# Substitutions in a nanobody designed against L-rhamnose mutarotase

The starting design is a nanobody (VHH) modelled against L-rhamnose mutarotase, which it meets with its CDR loops and part of its framework.

Target sequence: MKRVAQVIRVRPEKLDEYRELHRNVPQPVLDTLRRCHIANYSIHLLGDRLFSYFEYHGDDLAADLARMAADEHTREWWERTDPCQQPVEEAAPGDWWTPMEQVFLME

Starting nanobody: EVQLVESGGGLVQPGRSLTLSCAASGFTFSNYVMGWYRQAPGKQRELVAAILDDNTIYADSVKGRFTISRDNAKNSIYLQMNSLRPEDTALYYCAAYRGSLSGSYWGQGTQVTVSS

The predicted pose of the binder on its target:
């Protein structure tokens, strides 16, 4: 099992839209996340920063992400959510979500 | 600005070979999962092959016939397509993602047509 934490910014003019979109995430998008072995997926807002956390229970994260990207419902969903977001200043060139270092774990 | 540019598509006869290329820019290429996807008319887009480091993934329908490869020095991936069949006819897309649940990048696609 892998624990993944990432950060991105929400565009201020899109914050209300971002919140509204996530009040009712389409079921096919959620179904795809489950098929890709994603669990305990949450997104948290502070200021203009979004912090995501999820747990991956599969055997090959790269493979499951590649399958997720092929899903039509997921791609349509990302076309709605991605314009609300922008990379943090710390992001490497071209990166969207920026990975965060895990500095502590209690199981 | 992230760009993915596919090339190498064309019309070929069944049983022949074709090599697709995708040139990438605007991101740290070696950190990304790179993939080839295809979409035939009236069908959903499907994964053909993907690569991260030395780990490769293939759709069952292309295993043993197609090979994905990566050249980090040229910021490029390739798809060697051997023993082509009419059912391989599709628009082939290059895609890139890095361990995130959003923010994938897509090229415009290159057409491959396998016909007598």
């Amino acid at each position: 099992m892998k624990r993944v934490a990432q950060v991105i910014r929400v565009r201020p003019e899109k914050l209300d839209e971002y919140r509204e979109l996530h009040r009712n995430v389409p079921q096919p998008v959620l179904d795809t996340l489950r098929r890709c072995h994603i669990a305990n997926y949450s997104i948290h807002l502070l200021g203009d920063r979004l912090f995501s956390y999820f747990e991956y229970h599969g055997d090959d994260l790269a493979a499951d992400l590649a399958r997720m990207a092929a899903d039509e419902h997921t791609r349509e969903w990302w076309e709605r959510t991605d314009p609300c977001q922008q990379p943090v200043e710390e992001a490497a060139p071209g990166d969207w979500w920026t990975p965060m270092e895990q500095v502590f774990l209690m199981e | 600005e992230v760009q993915l540019v596919e090339s190498g598509g064309g019309l070929v006869q069944p049983g022949r070979s074709l090599t697709l290329s995708c040139a990438a820019s605007g991101f740290t290429f070696s950190n990304y999962v790179m993939g080839w996807y295809r979409q035939a008319p009236g069908k959903q887009r499907e994964l053909v092959a993907a690569i991260l480091d030395d780990n490769t993934i293939y759709a069952d329908s292309v295993k043993g016939r197609f090979t994905i490869s990566r050249d980090n020095a040229k910021n490029s991936i390739y798809l060697q397509m051997n023993s082509l069949r009419p059912e391989d006819t599709a628009l082939y897309y290059c895609a890139a993602y890095r361990g995130s649940l959003s923010g994938s990048y897509w090229g415009q696609g290159t057409q491959v047509t396998v016909s007598s």

Residues are numbered sequentially along each chain, not by an antibody scheme. All structures and effects here are computed, and none has been confirmed by experiment.

The binder's V33, Y37, L47, L52, I57 and Y97 cover an alanine-rich target helix that presents A62, A63, A66, A69 and A70. In CDR3, L101 nestles among target L33, I38, Y41, F54 and M68, while S102 lies against target W78 and hydrogen-bonds to target W97. Binder F27, Y32, R98 and Y105 engage a target loop at G94 and D95.

Each design is compared with its parent, the best design up to that point.

## Design 1: F27->T and S100->H

What happens when threonine enters CDR1 and histidine enters CDR3?

Result: F27->T with S100->H is predicted to be damaging, so the starting design remains the parent. T27 still touches target G94 and adds a hydrogen bond to the backbone of P93. Position 100 leaves target W97 for V4, Q6, F54 and L65, while binder W106 loses target A69. The new contacts do not add up to a better design, and neither substitution can be blamed alone.

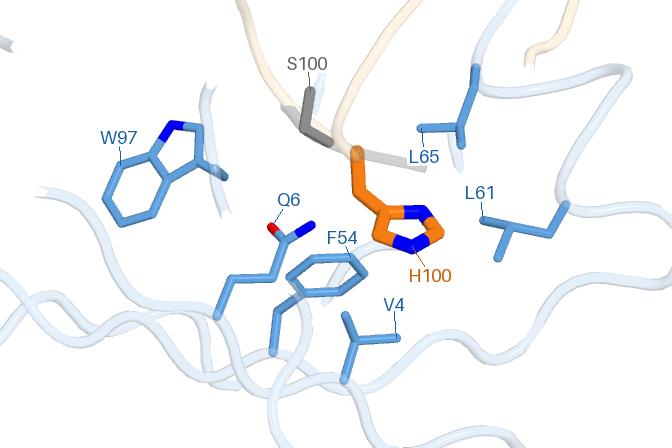
S100->H, with the old side chain in gray, the new one in orange, and target residues including V4, Q6, F54 and W97 in blue. Dashes in these pictures mark polar contacts in a single prediction; only those that persist from model to model count as bonds in the text.

## Design 2: G26->R and S102->T

How does the binder fare with larger side chains at 26 and 102?

Result: G26->R with S102->T is predicted to be severely damaging and is dropped. In the parent, G26 only grazes target P93 and G94, whereas S102 contacts target W78 and W97. The new design cannot be placed reliably on the target, so there are no new contacts to explain the loss.

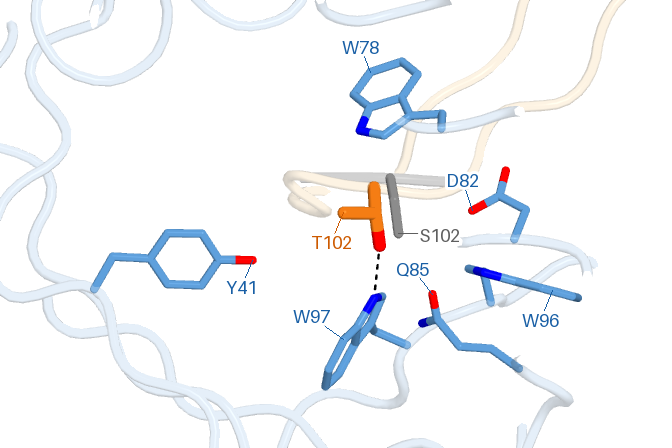
S102->T beside target W78, D82, W96 and W97.

## Design 3: N55->R

What does arginine do at a CDR2 position that has no stable contact?

Result: N55->R is predicted to be advantageous, and this design becomes the parent. R55 forms a salt bridge with target D60. Its length and positive charge probably let it use an acidic partner that asparagine leaves untouched.

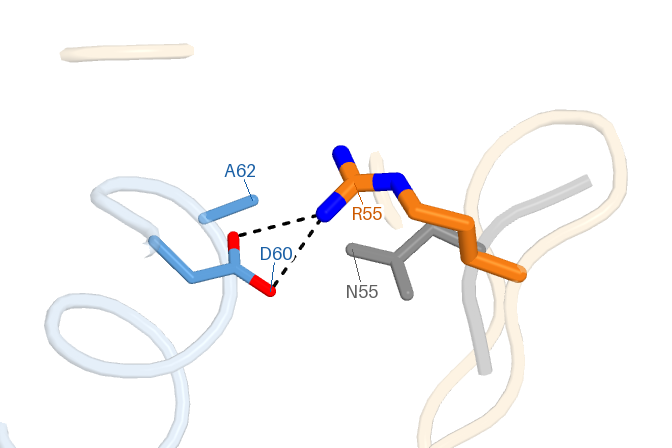
N55->R with target D60 and A62.

## Design 4: T28->V, S102->A and Y105->G

What follows from removing the hydroxyl groups at these positions, along with the ring at 105?

Result: Together, T28->V, S102->A and Y105->G are predicted to be strongly damaging, and the parent stands. In this parent, S102 hydrogen-bonds to target D82 and W97 and touches W78; alanine merely rests against W97. G105 gives up the tyrosine's hydrogen bond to the target G94 backbone. Position 28 skims target P93 either way, and binder Y32 gains a bond to the target D95 backbone. The CDR3 losses are the likely cause, though their shares cannot be separated.

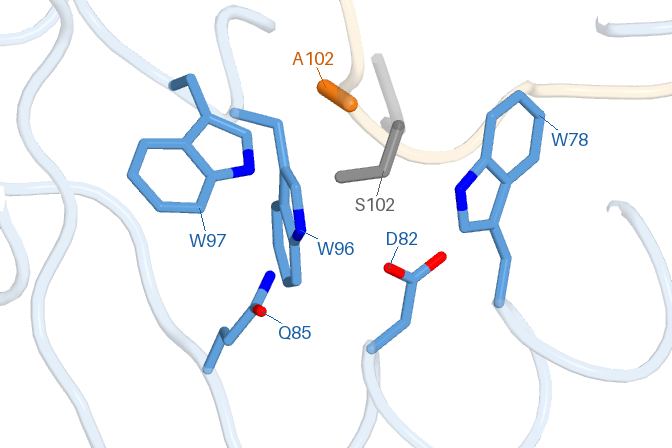
S102->A near target W78, D82 and W97.

## Design 5: R98->P

What is the effect of proline near the start of CDR3?

Result: R98->P is predicted to be highly damaging and is not kept. The salt bridge to target D95 disappears, leaving only a glancing contact with target W96. Proline also restricts the backbone and lacks an amide hydrogen, so altered loop shape may compound the lost charge.

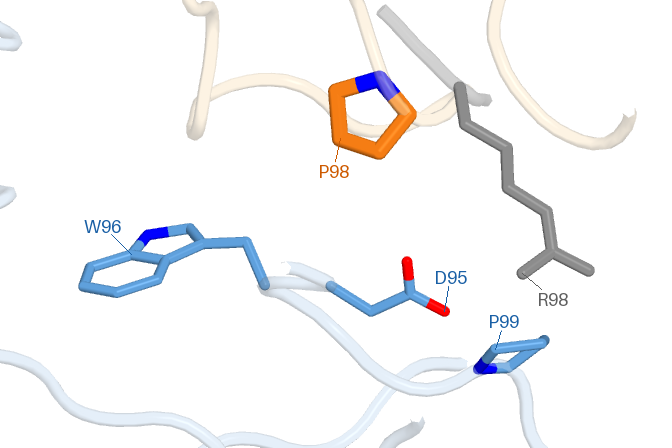
R98->P with target D95, W96 and P99.

## Design 6: F27->I and S102->D

How do isoleucine at 27 and an acid at 102 compare with the parent?

Result: The prediction for F27->I with S102->D is damaging, so the parent is unchanged. I27 leans on target G94. D102 hydrogen-bonds to target Q85 and W97, but puts a negative charge near target D82, formerly the serine's partner. Repulsion may outweigh the new bond, although losing the phenylalanine could also contribute.

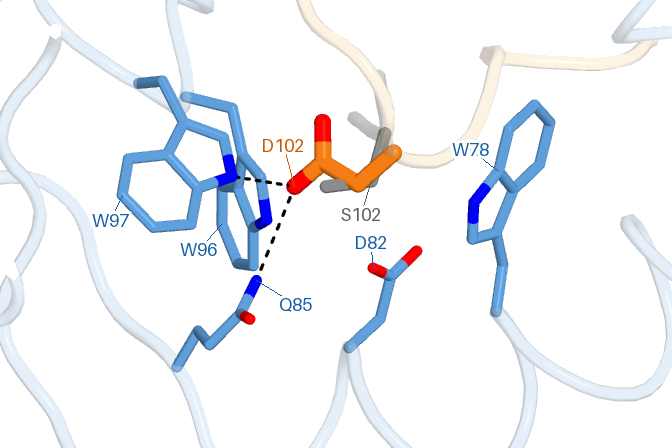
S102->D among target W78, D82, Q85 and W97.

## Design 7: R55->N, S100->L and S104->D

What if position 55 reverts while leucine and aspartate replace serines in CDR3?

Result: R55->N, S100->L and S104->D are jointly predicted to be severely damaging, and none is retained. No dependable arrangement of the complex emerges. The reversion removes the arginine that paired with target D60, which presumably costs something, but the roles of the CDR3 substitutions remain unknown.

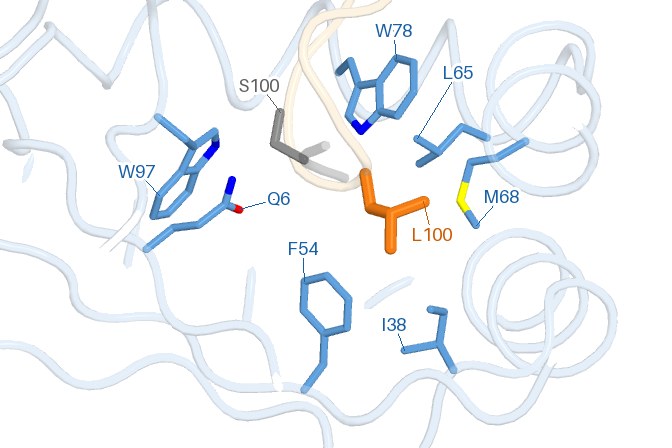
S100->L with target Q6, F54, L65 and W97.

## Design 8: L52->W

Does a large aromatic side chain in CDR2 change the outcome?

Result: L52->W is predicted to be tolerated, with no clear gain, so the parent keeps leucine. Leucine touches target A62, and tryptophan spreads to target D60 and A63 as well. Covering more of this end of the helix apparently brings little benefit.

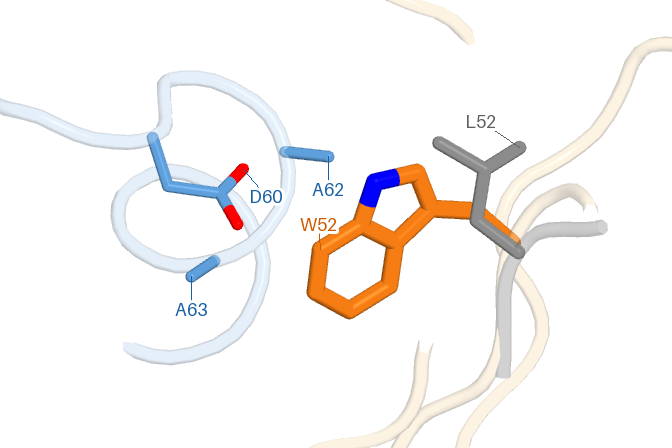
L52->W beside target D60, A62 and A63.

## Design 9: F27->N

What happens when a small polar residue replaces the phenylalanine in CDR1?

Result: F27->N alone is predicted to be damaging and is discarded. Phenylalanine only brushes target P93 and G94, while asparagine sits against P93 and hydrogen-bonds to its backbone. Binder Y32 also gains a bond to the target D95 backbone. These contacts do not explain the decline. Since the designs carrying T27 and I27 also fare worse, the ring may support the shape of CDR1 itself.

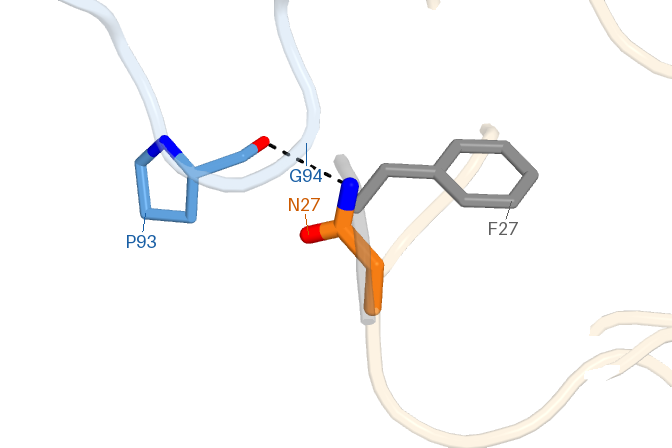
F27->N next to target P93 and G94.

## Design 10: I57->L

Does side-chain branching matter at this CDR2 position?

Result: I57->L is predicted to be neutral, and isoleucine stays. Both isomers rest on target A63, suggesting that this small nonpolar contact accepts either shape.

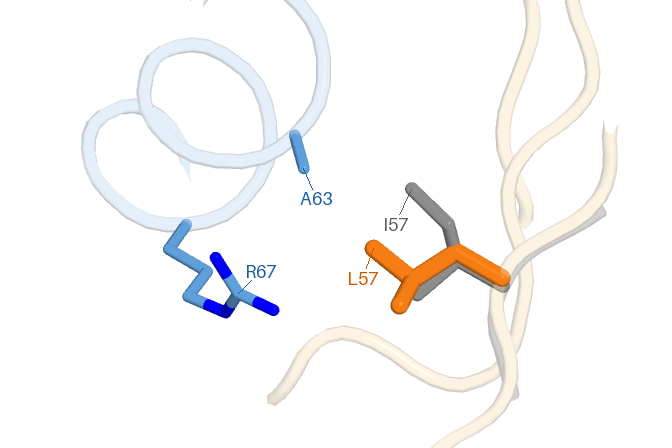
I57->L with target A63 and R67.

## Design 11: Y97->W and S104->Q

What comes of enlarging residues on both flanks of CDR3?

Result: Y97->W with S104->Q is predicted to be tolerated but does not displace the parent. The binder's new tryptophan keeps the contact with target A66 and adds L65. Q104 settles against target W78, which serine scarcely reaches, and binder Y32 gains a bond to the target D95 backbone. As in design 8, broader contact leaves the outcome much the same.

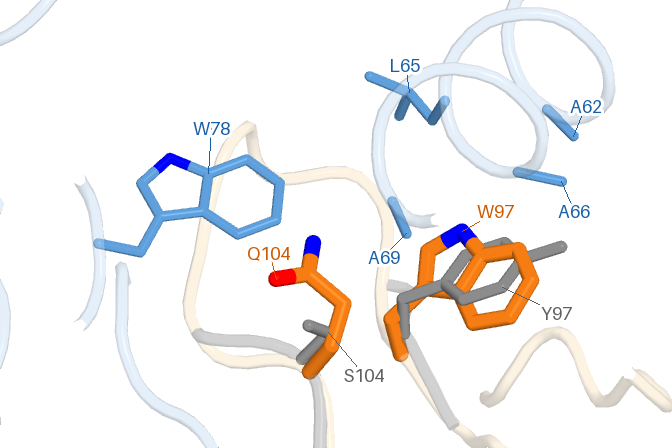
Y97->W and S104->Q with target L65, A66 and W78.

## Design 12: Y32->R and L52->E

How does the interface respond to a positive charge in CDR1 and a negative one in CDR2?

Result: Y32->R with L52->E is predicted to be advantageous, and both pass into the new parent. R32 replaces the tyrosine's hydrogen bond to target D95 with a salt bridge and also bonds to the target P93 backbone. E52 makes only faint contact with target A62.

CDR3 contacts shift too. Binder R98 gains a salt bridge with target D82 and a backbone-to-backbone bond with target W96. The backbone bond to target Q6 passes from binder G99 to S100, which leaves target W97, and binder L101 loses its backbone bond to target W78. Better charge pairing is a plausible reason for the gain, but neither substitution is tested alone.

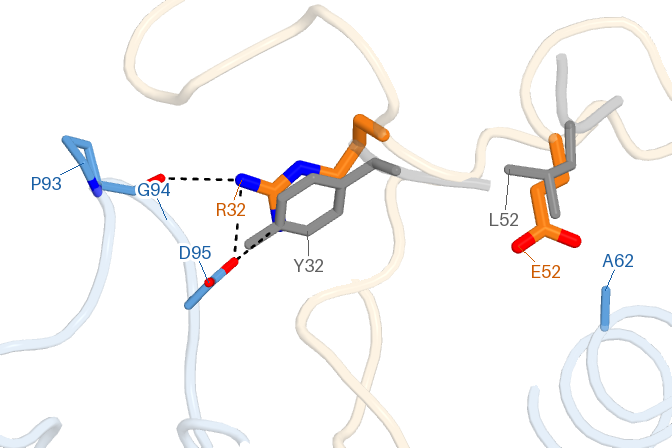
Y32->R and L52->E with target A62, P93 and D95.

## Design 13: V33->I, Y97->I and S100->Y

What do isoleucines at 33 and 97 do alongside tyrosine at 100?

Result: The combination of V33->I, Y97->I and S100->Y is predicted to be advantageous and becomes the parent. In CDR1, I33 reaches target A62, where the parent's valine has no lasting contact; binder E52 also closes on A62. I97 loosens the hold on target A66 and A69. Y100 keeps the backbone bond to target Q6 and the contact with F54, and extends across target K2, V4, L61, L65 and P99. Improved nonpolar fit may explain the gain, but the tyrosine's broad footprint does not establish it as the cause.

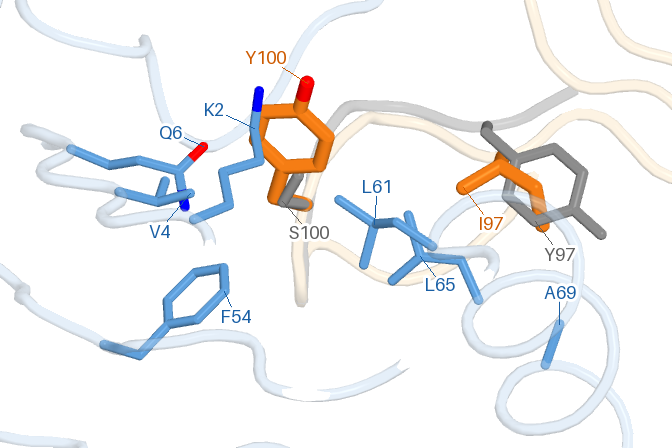
S100->Y and Y97->I with target V4, Q6, F54, L65 and A69.

## Design 14: E52->H and R98->K

What changes with histidine at 52 and a different basic residue at 98?

Result: E52->H with R98->K is predicted to be tolerated, leaving the parent in place. H52 touches target A62 as glutamate does. K98 preserves the salt bridge to target D82 and the contact with W96, adding a backbone bond to the latter. Positive charge may therefore matter more at 98 than arginine's particular shape.

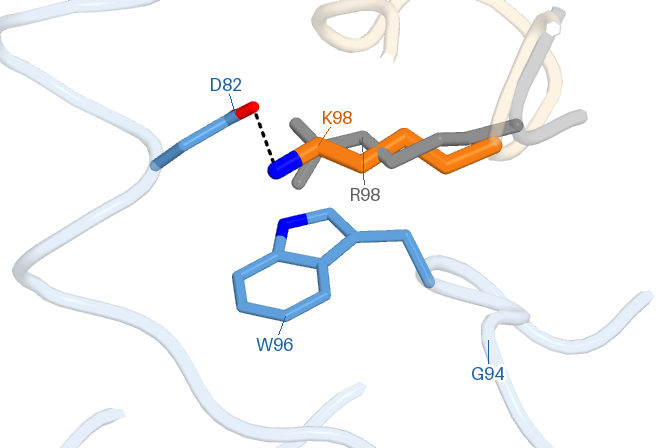
R98->K near target D82, G94 and W96.

## Design 15: Y100->W

How does a larger ring fare at position 100?

Result: Y100->W is predicted to be damaging, so tyrosine stays. Tryptophan still contacts target V4, Q6, F54, L61 and L65, but loses K2, P99 and the backbone bond to Q6. Elsewhere, binder T28 loses its backbone bond to target P93, while binder Q44 gains a hydrogen bond to target E72. The bulkier ring may shift how the binder sits.

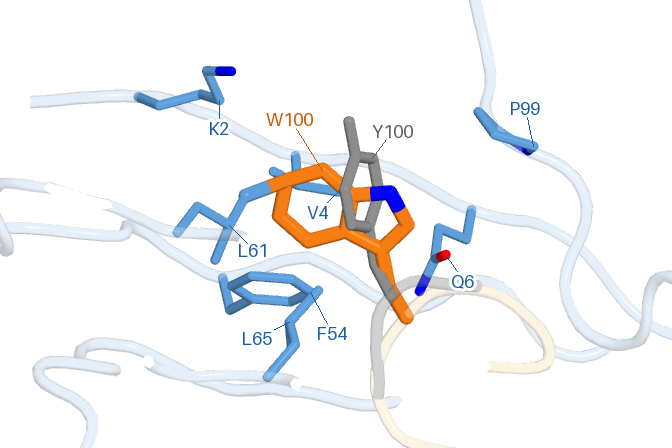
Y100->W among target K2, Q6, F54, L65 and P99.

## Design 16: Y100->A and S104->A

What happens when both CDR3 positions become alanine?

Result: Y100->A with S104->A is predicted to be tolerated, with essentially no change, and the parent is retained. A100 loses most of the tyrosine's contacts but still touches target F54 and keeps the backbone bond to target Q6. Position 104 grazes target A69 before and after. Unless S104->A hides a loss, the ring is dispensable, and comparison with tryptophan suggests that backbone placement matters more.

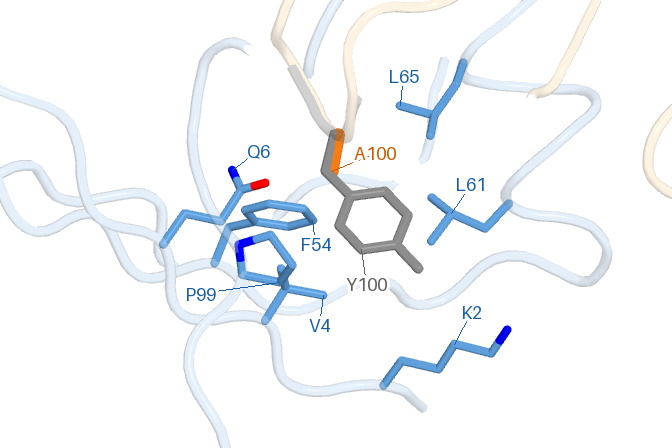
Y100->A with target V4, Q6, F54 and L65.

## The final design

Design 13 is the best overall, predicted to be far better than the start and modelled with a confident interface. It carries Y32->R, V33->I, L52->E, N55->R, Y97->I and S100->Y.

Final nanobody: EVQLVESGGGLVQPGRSLTLSCAASGFTFSNRIMGWYRQAPGKQRELVAAIEDDRTIYADSVKGRFTISRDNAKNSIYLQMNSLRPEDTALYYCAAIRGYLSGSYWGQGTQVTVSS

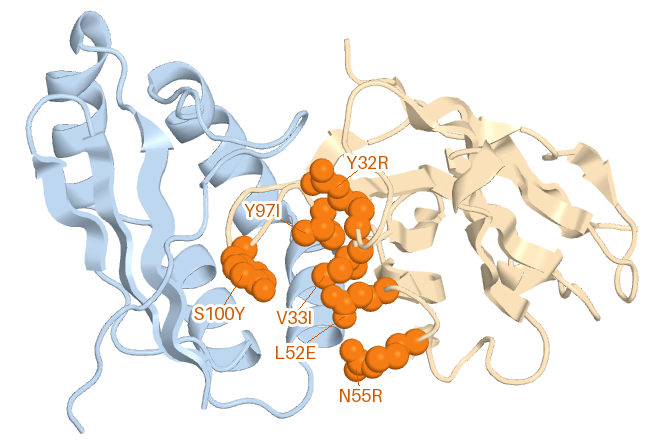
The whole final complex, with the target in pale blue, the binder in pale orange and the side chains that differ from the start as orange spheres.

## What this target wants from a binder

The predictions favor positive side chains facing the target's acids: binder 55 at D60, 32 at D95 and 98 at D82. The benefit of R55 is shown in isolation, whereas R32 arrives with another substitution. Either arginine or lysine appears to serve at 98.

The favored designs keep binder L101 in the hydrophobic cluster around target F54, and binder Y37, L47 and W106 against the target helices, although these positions are never varied. They also retain F27, the small hydrogen-bonding S102, and Y105 bonded to the target G94 backbone. At binder 100, tyrosine and alanine both preserve the backbone bond to target Q6. Binder 52 accepts varied chemistry and 57 takes either leucine or isoleucine, while extra bulk at 52, 97 or 104 brings no clear gain.

The predictions disfavor proline at 98, tryptophan at 100 and asparagine at 27. Replacing S102 also looks risky, including with an acid beside target D82, though that evidence comes only from combined substitutions.